# Nanobody design against Euplotes crassus replication factor A protein 3

An arginine with a glutamate and an aspartate for neighbours marks this site on replication factor A protein 3 from Euplotes crassus. Around these strand residues lie an N-terminal loop and a helical surface rich in tyrosine and methionine. The binder was a 113-residue nanobody. All structures and binding effects here are computed estimates that only experiments could confirm.

Target sequence: MSEEASRELFTPVLKEHLNDFSSSNVIFVGKVKSNDGRTLTLTDSNEDEVSITDFNGDSNITGFVEIRGVSSSDSSIEFKDITQYNSDFNLNQYEDMLKYGHKMNKDCLLP

Starting nanobody: QVQLQESGGGLVQPGGSLRLSCAASGTDLSRNLMGWYRQAPGKERELVASILSPSVIYYAESVEGRFTISRDNVKNTLYLQMNSLKPEDTAMYYCRDLSRDSWGQGTQVTVSS

This is the structural model for those sequences.
């Protein structure tokens, strides 16, 4: 029996990992590009887009955000929660850490 | 139940050092992405450092070279060693289990000349 539903494990991923984590709980950090009311669009450090579907957070959100959700394709995540990061957040450095983590520590990052 | 308890904050002069601790229960620090955040009055919360393993670590540019994140898997405790402290490091510091989205209550660090 899982400990608690609200304490489900989320795995930090990059866009390149989304397809490998399909239907799994993921954490994705990106920069807000647009929000059309139900879809929040983020970009990674390569300017590639990830769509956050069923978004129901603040319509004025900008800058760097952490998204928790369920990976639903190689470029989309079904929304569960959002955390705002500071405007001087270093997305490239954070992504480099995760690239290394997925390469070297797969046991901690399995779906 | 995930529980995180910070300690080690206090008042320190510029150039001084502090070591923050975060004792965890209900979660296994060795497998989760853990982090330290800080929030100063009137500012947004900042990710200061995070650790997945001893070789997989993130530091904010503002603290790199001065702060060291680590953990003790036997004591299930996360640490932040803070050296060469500056007034701009003054903030409430929070421990977080990012994998389970659990937050501690925070410990105040004040760097004052």
């Amino acid at each position: 029996m899982s400990e608690e539903a609200s304490r489900e494990l989320f795995t930090p991923v990059l866009k390149e990992h989304l397809n490998d984590f399909s239907s799994s709980n993921v954490i994705f950090v990106g920069k807000v590009k647009s929000n059309d009311g139900r879809t929040l669009t983020l970009t990674d450090s390569n300017e590639d887009e990830v769509s956050i579907t069923d978004f129901n957070g603040d319509s004025n959100i900008t800058g760097f955000v952490e998204i928790r959700g369920v990976s639903s394709s190689d470029s989309s995540i079904e929304f569960k929660d959002i955390t705002q990061y500071n405007s001087d957040f270093n997305l490239n450095q954070y992504e480099d850490m995760l690239k290394y983590g997925h390469k070297m520590n797969k046991d901690c990052l399995l779906p | 139940q995930v529980q995180l308890q910070e300690s080690g904050g206090g008042l320190v002069q510029p150039g001084g050092s502090l070591r923050l601790s975060c004792a965890a229960s209900g979660t296994d620090l060795s497998r989760n992405l853990m982090g330290w955040y800080r929030q100063a009055p009137g500012k947004e919360r900042e990710l200061v450092a995070s650790i997945l393993s001893p070789s997989v670590i993130y530091y904010a540019e503002s603290v790199e070279g001065r702060f060291t994140i680590s953990r003790d898997n036997v004591k299930n405790t996360l640490y932040l060693q803070m050296n060469s402290l500056k007034p701009e490091d003054t903030a409430m510091y929070y421990c977080r289990d990012l994998s389970r989205d659990s937050w501690g209550q925070g410990t105040q660090v004040t760097v004052s000349s």

Numbering is sequential along each chain, with no antibody scheme applied. At the start, the binder's CDR2 lay against the target's helical surface, and its CDR3 ran along target R7 to F10 and reached E66 and R68. Framework residues met target Y85, N86 and F89. Each mutant was built on, and compared with, the best design so far, called the working design.

1. N32D+L33I, in CDR1, was predicted to be strongly deleterious. Binder L33 had packed on target P12, while N32 only grazed L9. The mutant yielded no reliable complex, so its contacts are unknown. Isoleucine branches closer to the backbone than leucine and may have fitted poorly, but the new charge could equally have been responsible.

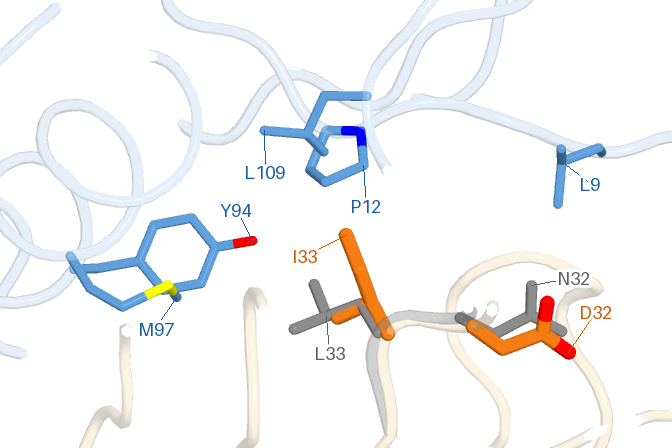
L33I+N32D laid onto the earlier design's pose near target L9 and P12, with old side chains gray, new ones orange and target residues blue. The close-ups each come from a single predicted structure, whose polar contacts are dashed; a bond that most other predictions lack is treated as absent in the text.

2. With R31Y+R96N, predicted affinity fell sharply, and the binder could not be placed with confidence. R31 in CDR1 had lightly touched target D107 and C108. R96 in CDR3 had formed a salt bridge with target E66, despite the like charge of R68 nearby. Asparagine is short and neutral, so losing that bridge was a plausible cause.

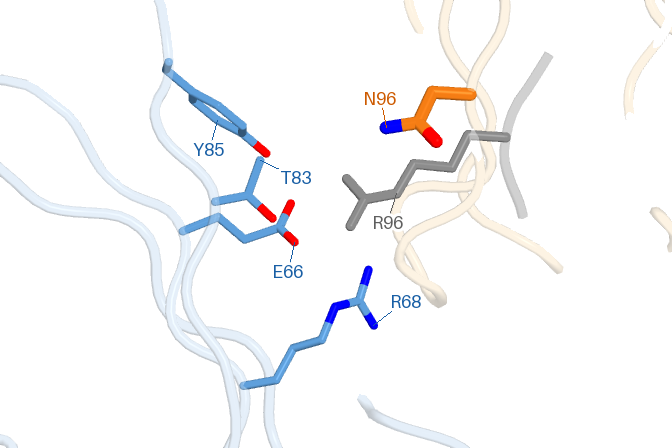
R96N beside target E66, R68, T83 and Y85.

3. S99D+R100F, in CDR3, scored far below the working design. D99 kept the backbone hydrogen bond to target F10. F100 packed on target R7 and L9 but lacked the arginine's hydrogen bond to the R7 backbone, and binder V56 lost touch with G101. These modest changes did not explain so large a drop.

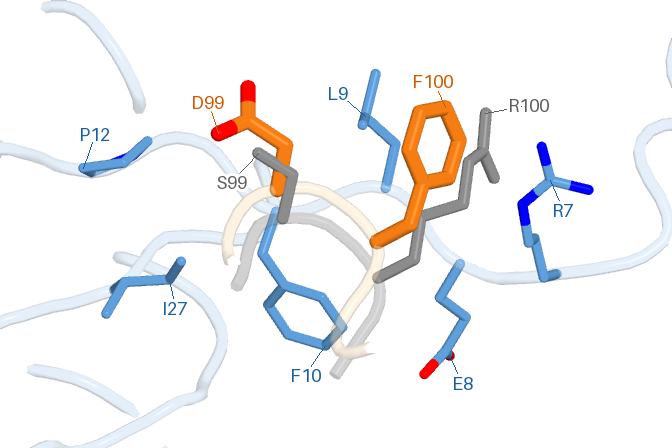
S99D+R100F along target R7, E8, L9 and F10.

4. S53Y+Y58S, in CDR2, underperformed badly in silico and left no dependable pose. Binder Y58 had rested against target F89, Q93, Y94 and M97, a broad surface that serine could hardly cover. S53 had only brushed target N105, though a bulky tyrosine there may have added to the loss.

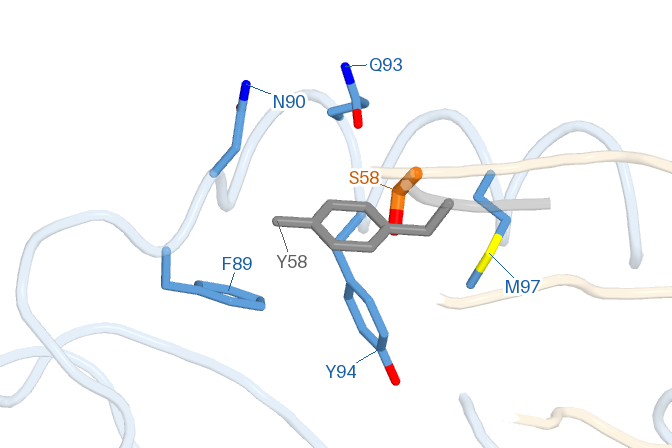
Y58S facing target F89, Q93, Y94 and M97.

5. V56L+S102D raised predicted affinity and became the working design. In CDR3, S102 had made no lasting contact, whereas D102 formed a salt bridge with target R7. In CDR2, V56 had packed on target M97, Y100 and G101, but L56 met only Y100. Binder L52 picked up M97 and K106, and R31 paired with target D107. The new charge pairs probably helped, although neither substitution was tested alone.

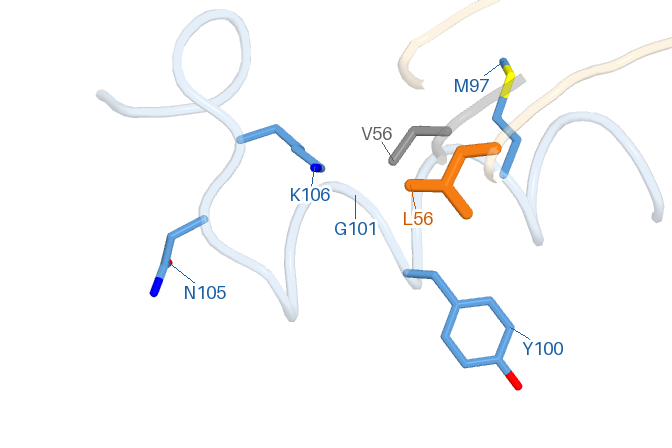
V56L near target M97, Y100 and G101.

6. S53A+L56T, in CDR2, was predicted to be neutral and was not kept. A53 packed on target N105, where serine had barely reached K106. T56 retained target Y100, added M97 and hydrogen-bonded to N105, while binder L52 traded M97 and K106 for C108. This edge of the site appeared to accept a small polar side chain.

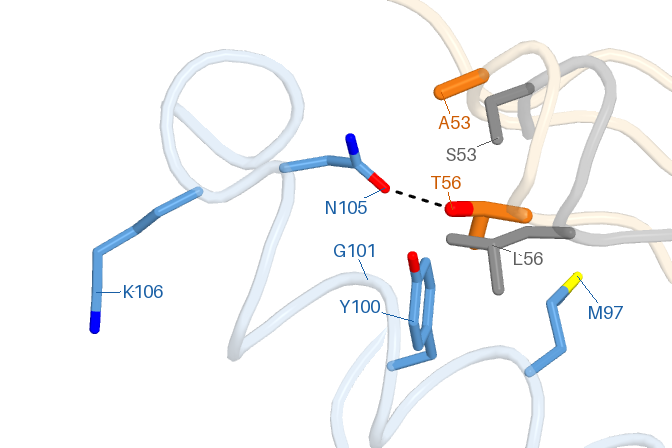
L56T+S53A near target M97, Y100, N105 and K106.

7. Computed binding went down steeply with L52V+L56V, and no trustworthy complex emerged. In CDR2, L52 had packed on target M97 and K106, and L56 on Y100. Valine at 56 had been compatible with the starting pose, so suspicion fell on position 52, where a shorter side chain might not reach the target.

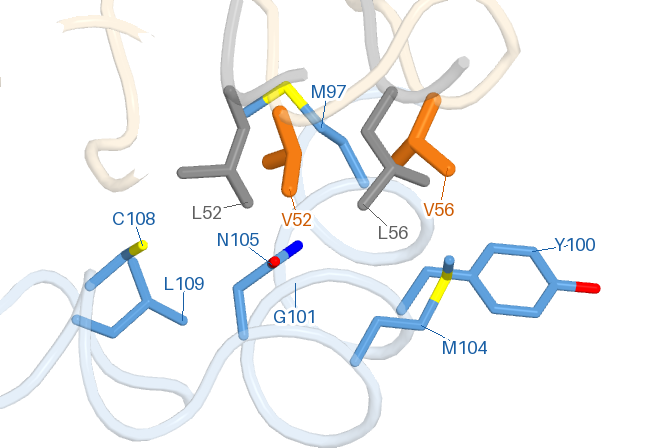
L52V+L56V near target M97, Y100, C108 and L109.

8. D101N+D102S, in CDR3, was predicted to be highly deleterious. N101 still lay against target R68 but lost the salt bridge to it and a backbone hydrogen bond to R7. S102 gave up the R7 salt bridge and merely skimmed S6. Removing both negative charges apparently cost more than was gained by easing repulsion between binder D101 and target D81.

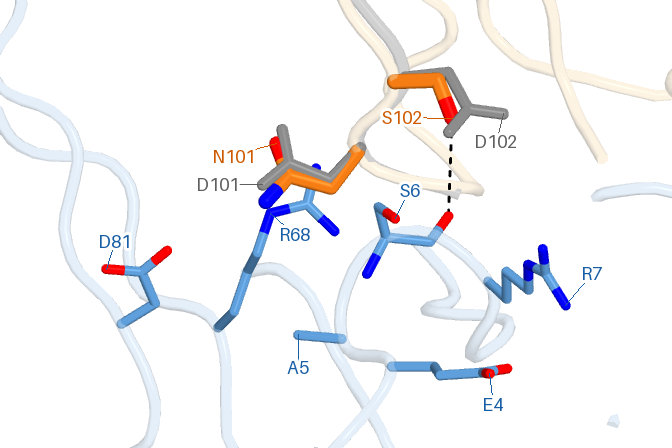
D101N+D102S near target S6, R7, R68 and D81.

9. Y58W+D101S scored far below the working design, with no credible pose. Binder Y58 had packed on target F89, N90, Q93, Y94 and M97 and hydrogen-bonded to the N90 backbone. Tryptophan may have been too large there, but serine at 101 also removed the charge that paired with target R68.

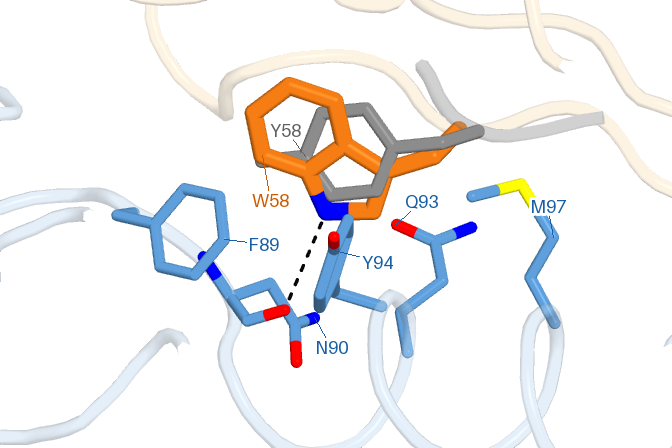
Y58W facing target F89, N90, Q93, Y94 and M97.

10. Predicted affinity dropped steeply with L56V+Y58Q, which gave no convincing complex. Valine at 56 restored the starting residue opposite target Y100, making Y58Q the likelier cause. Glutamine can form hydrogen bonds but has no ring to lay against target F89 and Y94.

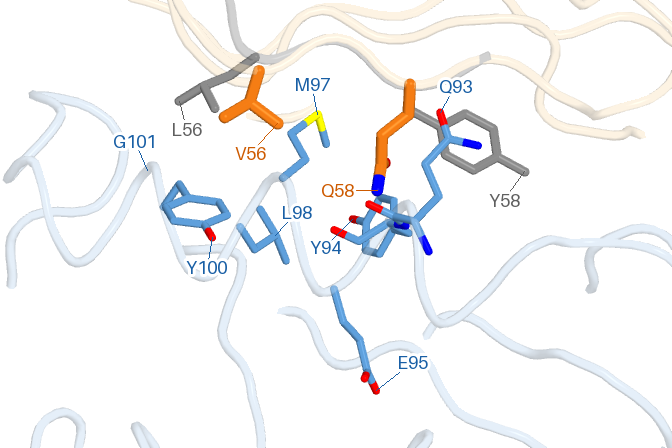
Y58Q+L56V laid onto the earlier design's pose near target Q93, Y94, M97 and Y100.

11. S50L+R100W outperformed the working design in silico and replaced it. In CDR2, S50 had scarcely reached target M97, whereas L50 packed on both Y94 and M97, taking up contacts that binder L47 and Y58 lost. In CDR3, R100 had touched target L9 and hydrogen-bonded to the E4 backbone; W100 instead spread across R7, E8 and L9. Binder V2 also met R7, and L47 gained a backbone hydrogen bond to N86. Burying more nonpolar surface was a reasonable explanation for the gain.

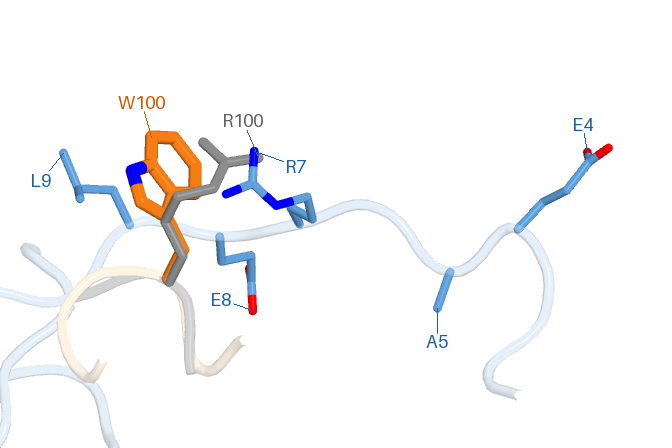
R100W beside target E4, R7, E8 and L9.

12. L56S+R96T was predicted to be deleterious. S56 exchanged packing on target Y100 for a hydrogen bond to the M97 backbone. T96 lost the E66 salt bridge and found no steady partner, and the framework hydrogen bonds from Y37 to target Y85 and from L47 to N86 disappeared. Since threonine had been tolerated at 56, losing R96 seemed the more probable cause.

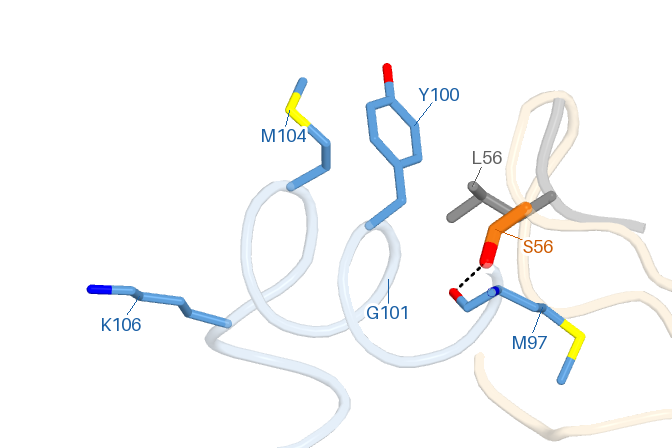
L56S near target M97, Y100 and G101.

13. With Y58I+W100E, computed binding went far down. I58 packed on target Q93, Y94 and M97 but lost F89 and N90, including the hydrogen bond. E100 kept R7 and L9, lost E8 and formed a salt bridge with R7. That bridge was evidently not enough to offset the removal of both aromatic side chains.

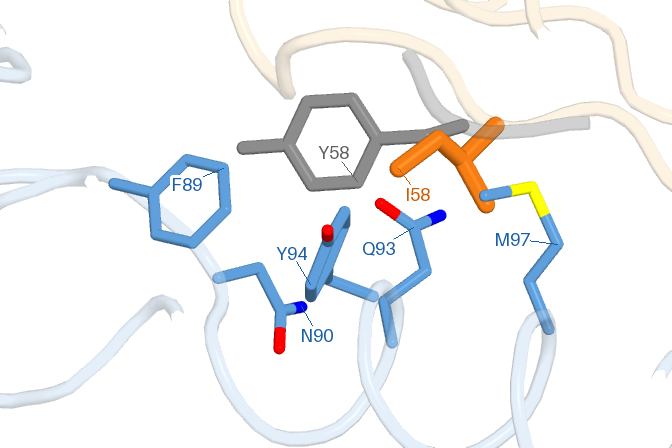
Y58I facing target F89, N90, Q93, Y94 and M97.

14. Y58F+D101T underperformed by a wide margin in silico. F58 preserved the tyrosine's packing but, lacking the hydroxyl, made no hydrogen bond to the target's N90 backbone. T101 left target R68 and touched F10 instead. An intact ring at 58 was therefore insufficient, although the costs of the hydroxyl and the salt bridge could not be separated.

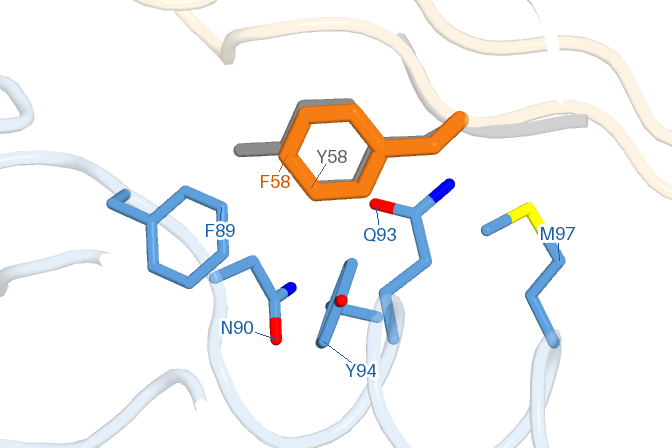
Y58F facing target F89, N90, Q93 and Y94.

15. I57T+W100R left predicted affinity about unchanged, and the working design stood. Position 57 in CDR2 only grazed target Q93 and M97 with either side chain. R100 kept target L9 but not R7 or E8, and binder V2 lost R7. Unless T57 compensated, the tryptophan contributed little, which pointed to S50L as the main source of the gain in mutant 11.

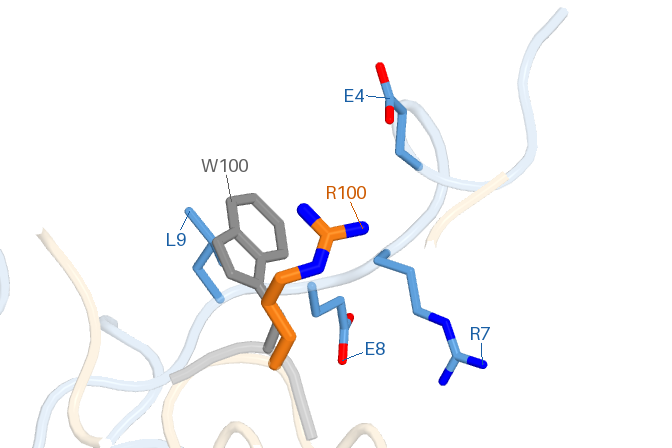
W100R beside target R7, E8 and L9.

16. I57M+Y58K, in CDR2, scored below the working design. M57 made no lasting contact. K58 packed on target Q93 and M97 but lost F89, N90 and Y94, and the backbone hydrogen bond from binder Y59 to Q93 went too. Lysine's flexible chain seemed only a partial stand-in for the ring.

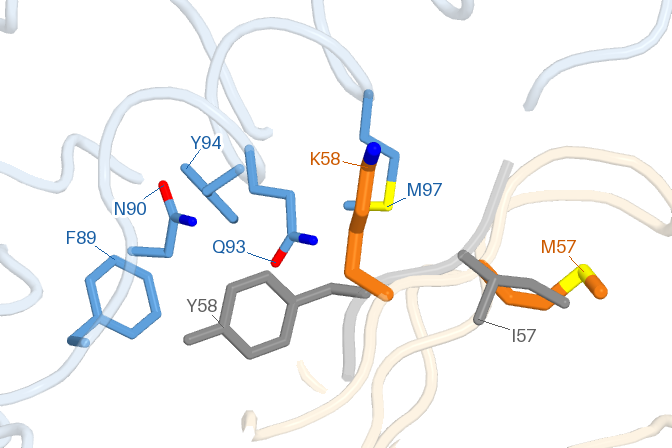
Y58K+I57M near target F89, N90, Q93, Y94 and M97.

17. L50Y+Y58G, in CDR2, was predicted to be severely deleterious. Y50 retained the leucine's packing on target Y94 and M97 and added hydrogen bonds to Q93 and the Y94 backbone. G58, with no side chain, only brushed Q93. A tyrosine at 50 apparently could not replace the one at 58, which had also reached F89 and N90.

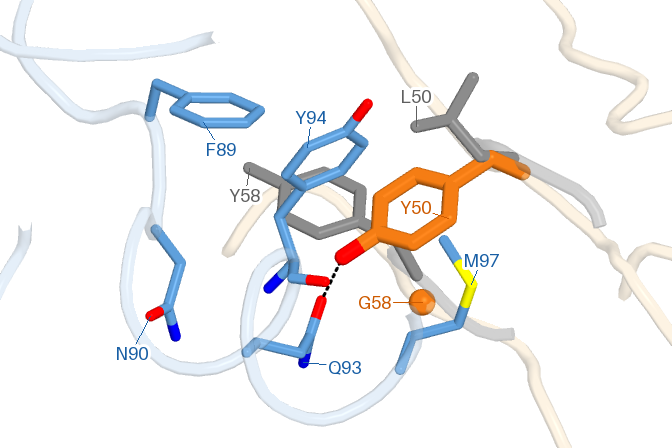
L50Y+Y58G facing target F89, N90, Q93, Y94 and M97.

18. Predicted affinity fell far with R31I+L50E. In CDR1, I31 lost the salt bridge to target D107 and barely met C108. E50 packed on and hydrogen-bonded to target Y94 but lost M97, as did binder L33, and the Y59 backbone bond to Q93 vanished. Placing a carboxylate on this nonpolar patch was probably costly, as was losing the charge pair.

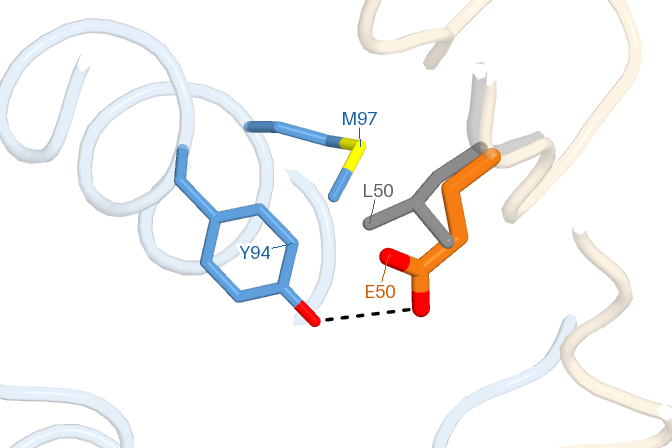
L50E beside target Y94 and M97.

The best design was mutant 11, carrying S50L+V56L+R100W+S102D. It scored far above the starting nanobody in silico, and its interface was predicted with confidence.

Final nanobody: QVQLQESGGGLVQPGGSLRLSCAASGTDLSRNLMGWYRQAPGKERELVALILSPSLIYYAESVEGRFTISRDNVKNTLYLQMNSLKPEDTAMYYCRDLSWDDWGQGTQVTVSS

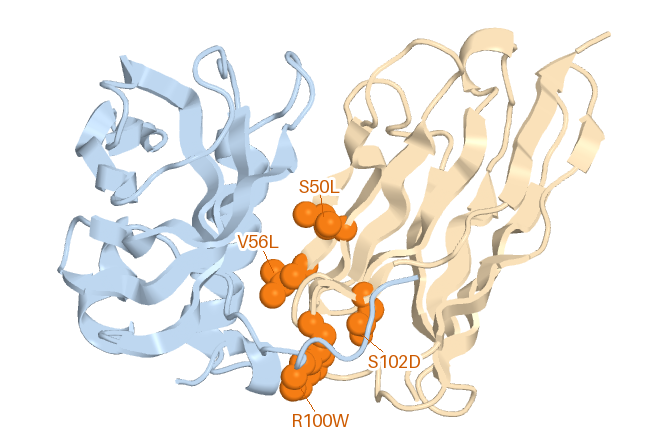
The whole final complex, with the target pale blue, the binder pale orange and the side chains that differ from the start as orange spheres.

On the target's helical surface, the predictions favor nonpolar cover from CDR2: leucine at binder position 50 against Y94 and M97, leucine at 52 against M97, C108 and L109, and tyrosine at 58 against F89, Q93 and Y94, hydrogen-bonded to the N90 backbone. Every mutant that replaced binder Y58 scored lower, though each carried a second substitution.

Around that surface, the predictions favor complementary charges: binder D101 for target R68, D102 for R7, R96 for E66 and R31 for D107. Framework Y37 and L47 supported the interface at target Y85, N86 and F89, as did CDR3 backbone bonds to F10 and R68, but their importance was not isolated.

There appears to be some freedom at binder positions 53 (serine or alanine), 56 (leucine or threonine), 57 (isoleucine or threonine) and 100 (tryptophan or arginine). The predictions argue against replacing Y58, shortening L52, putting an acid at 50 or neutralizing the paired charges, particularly D101 and R96.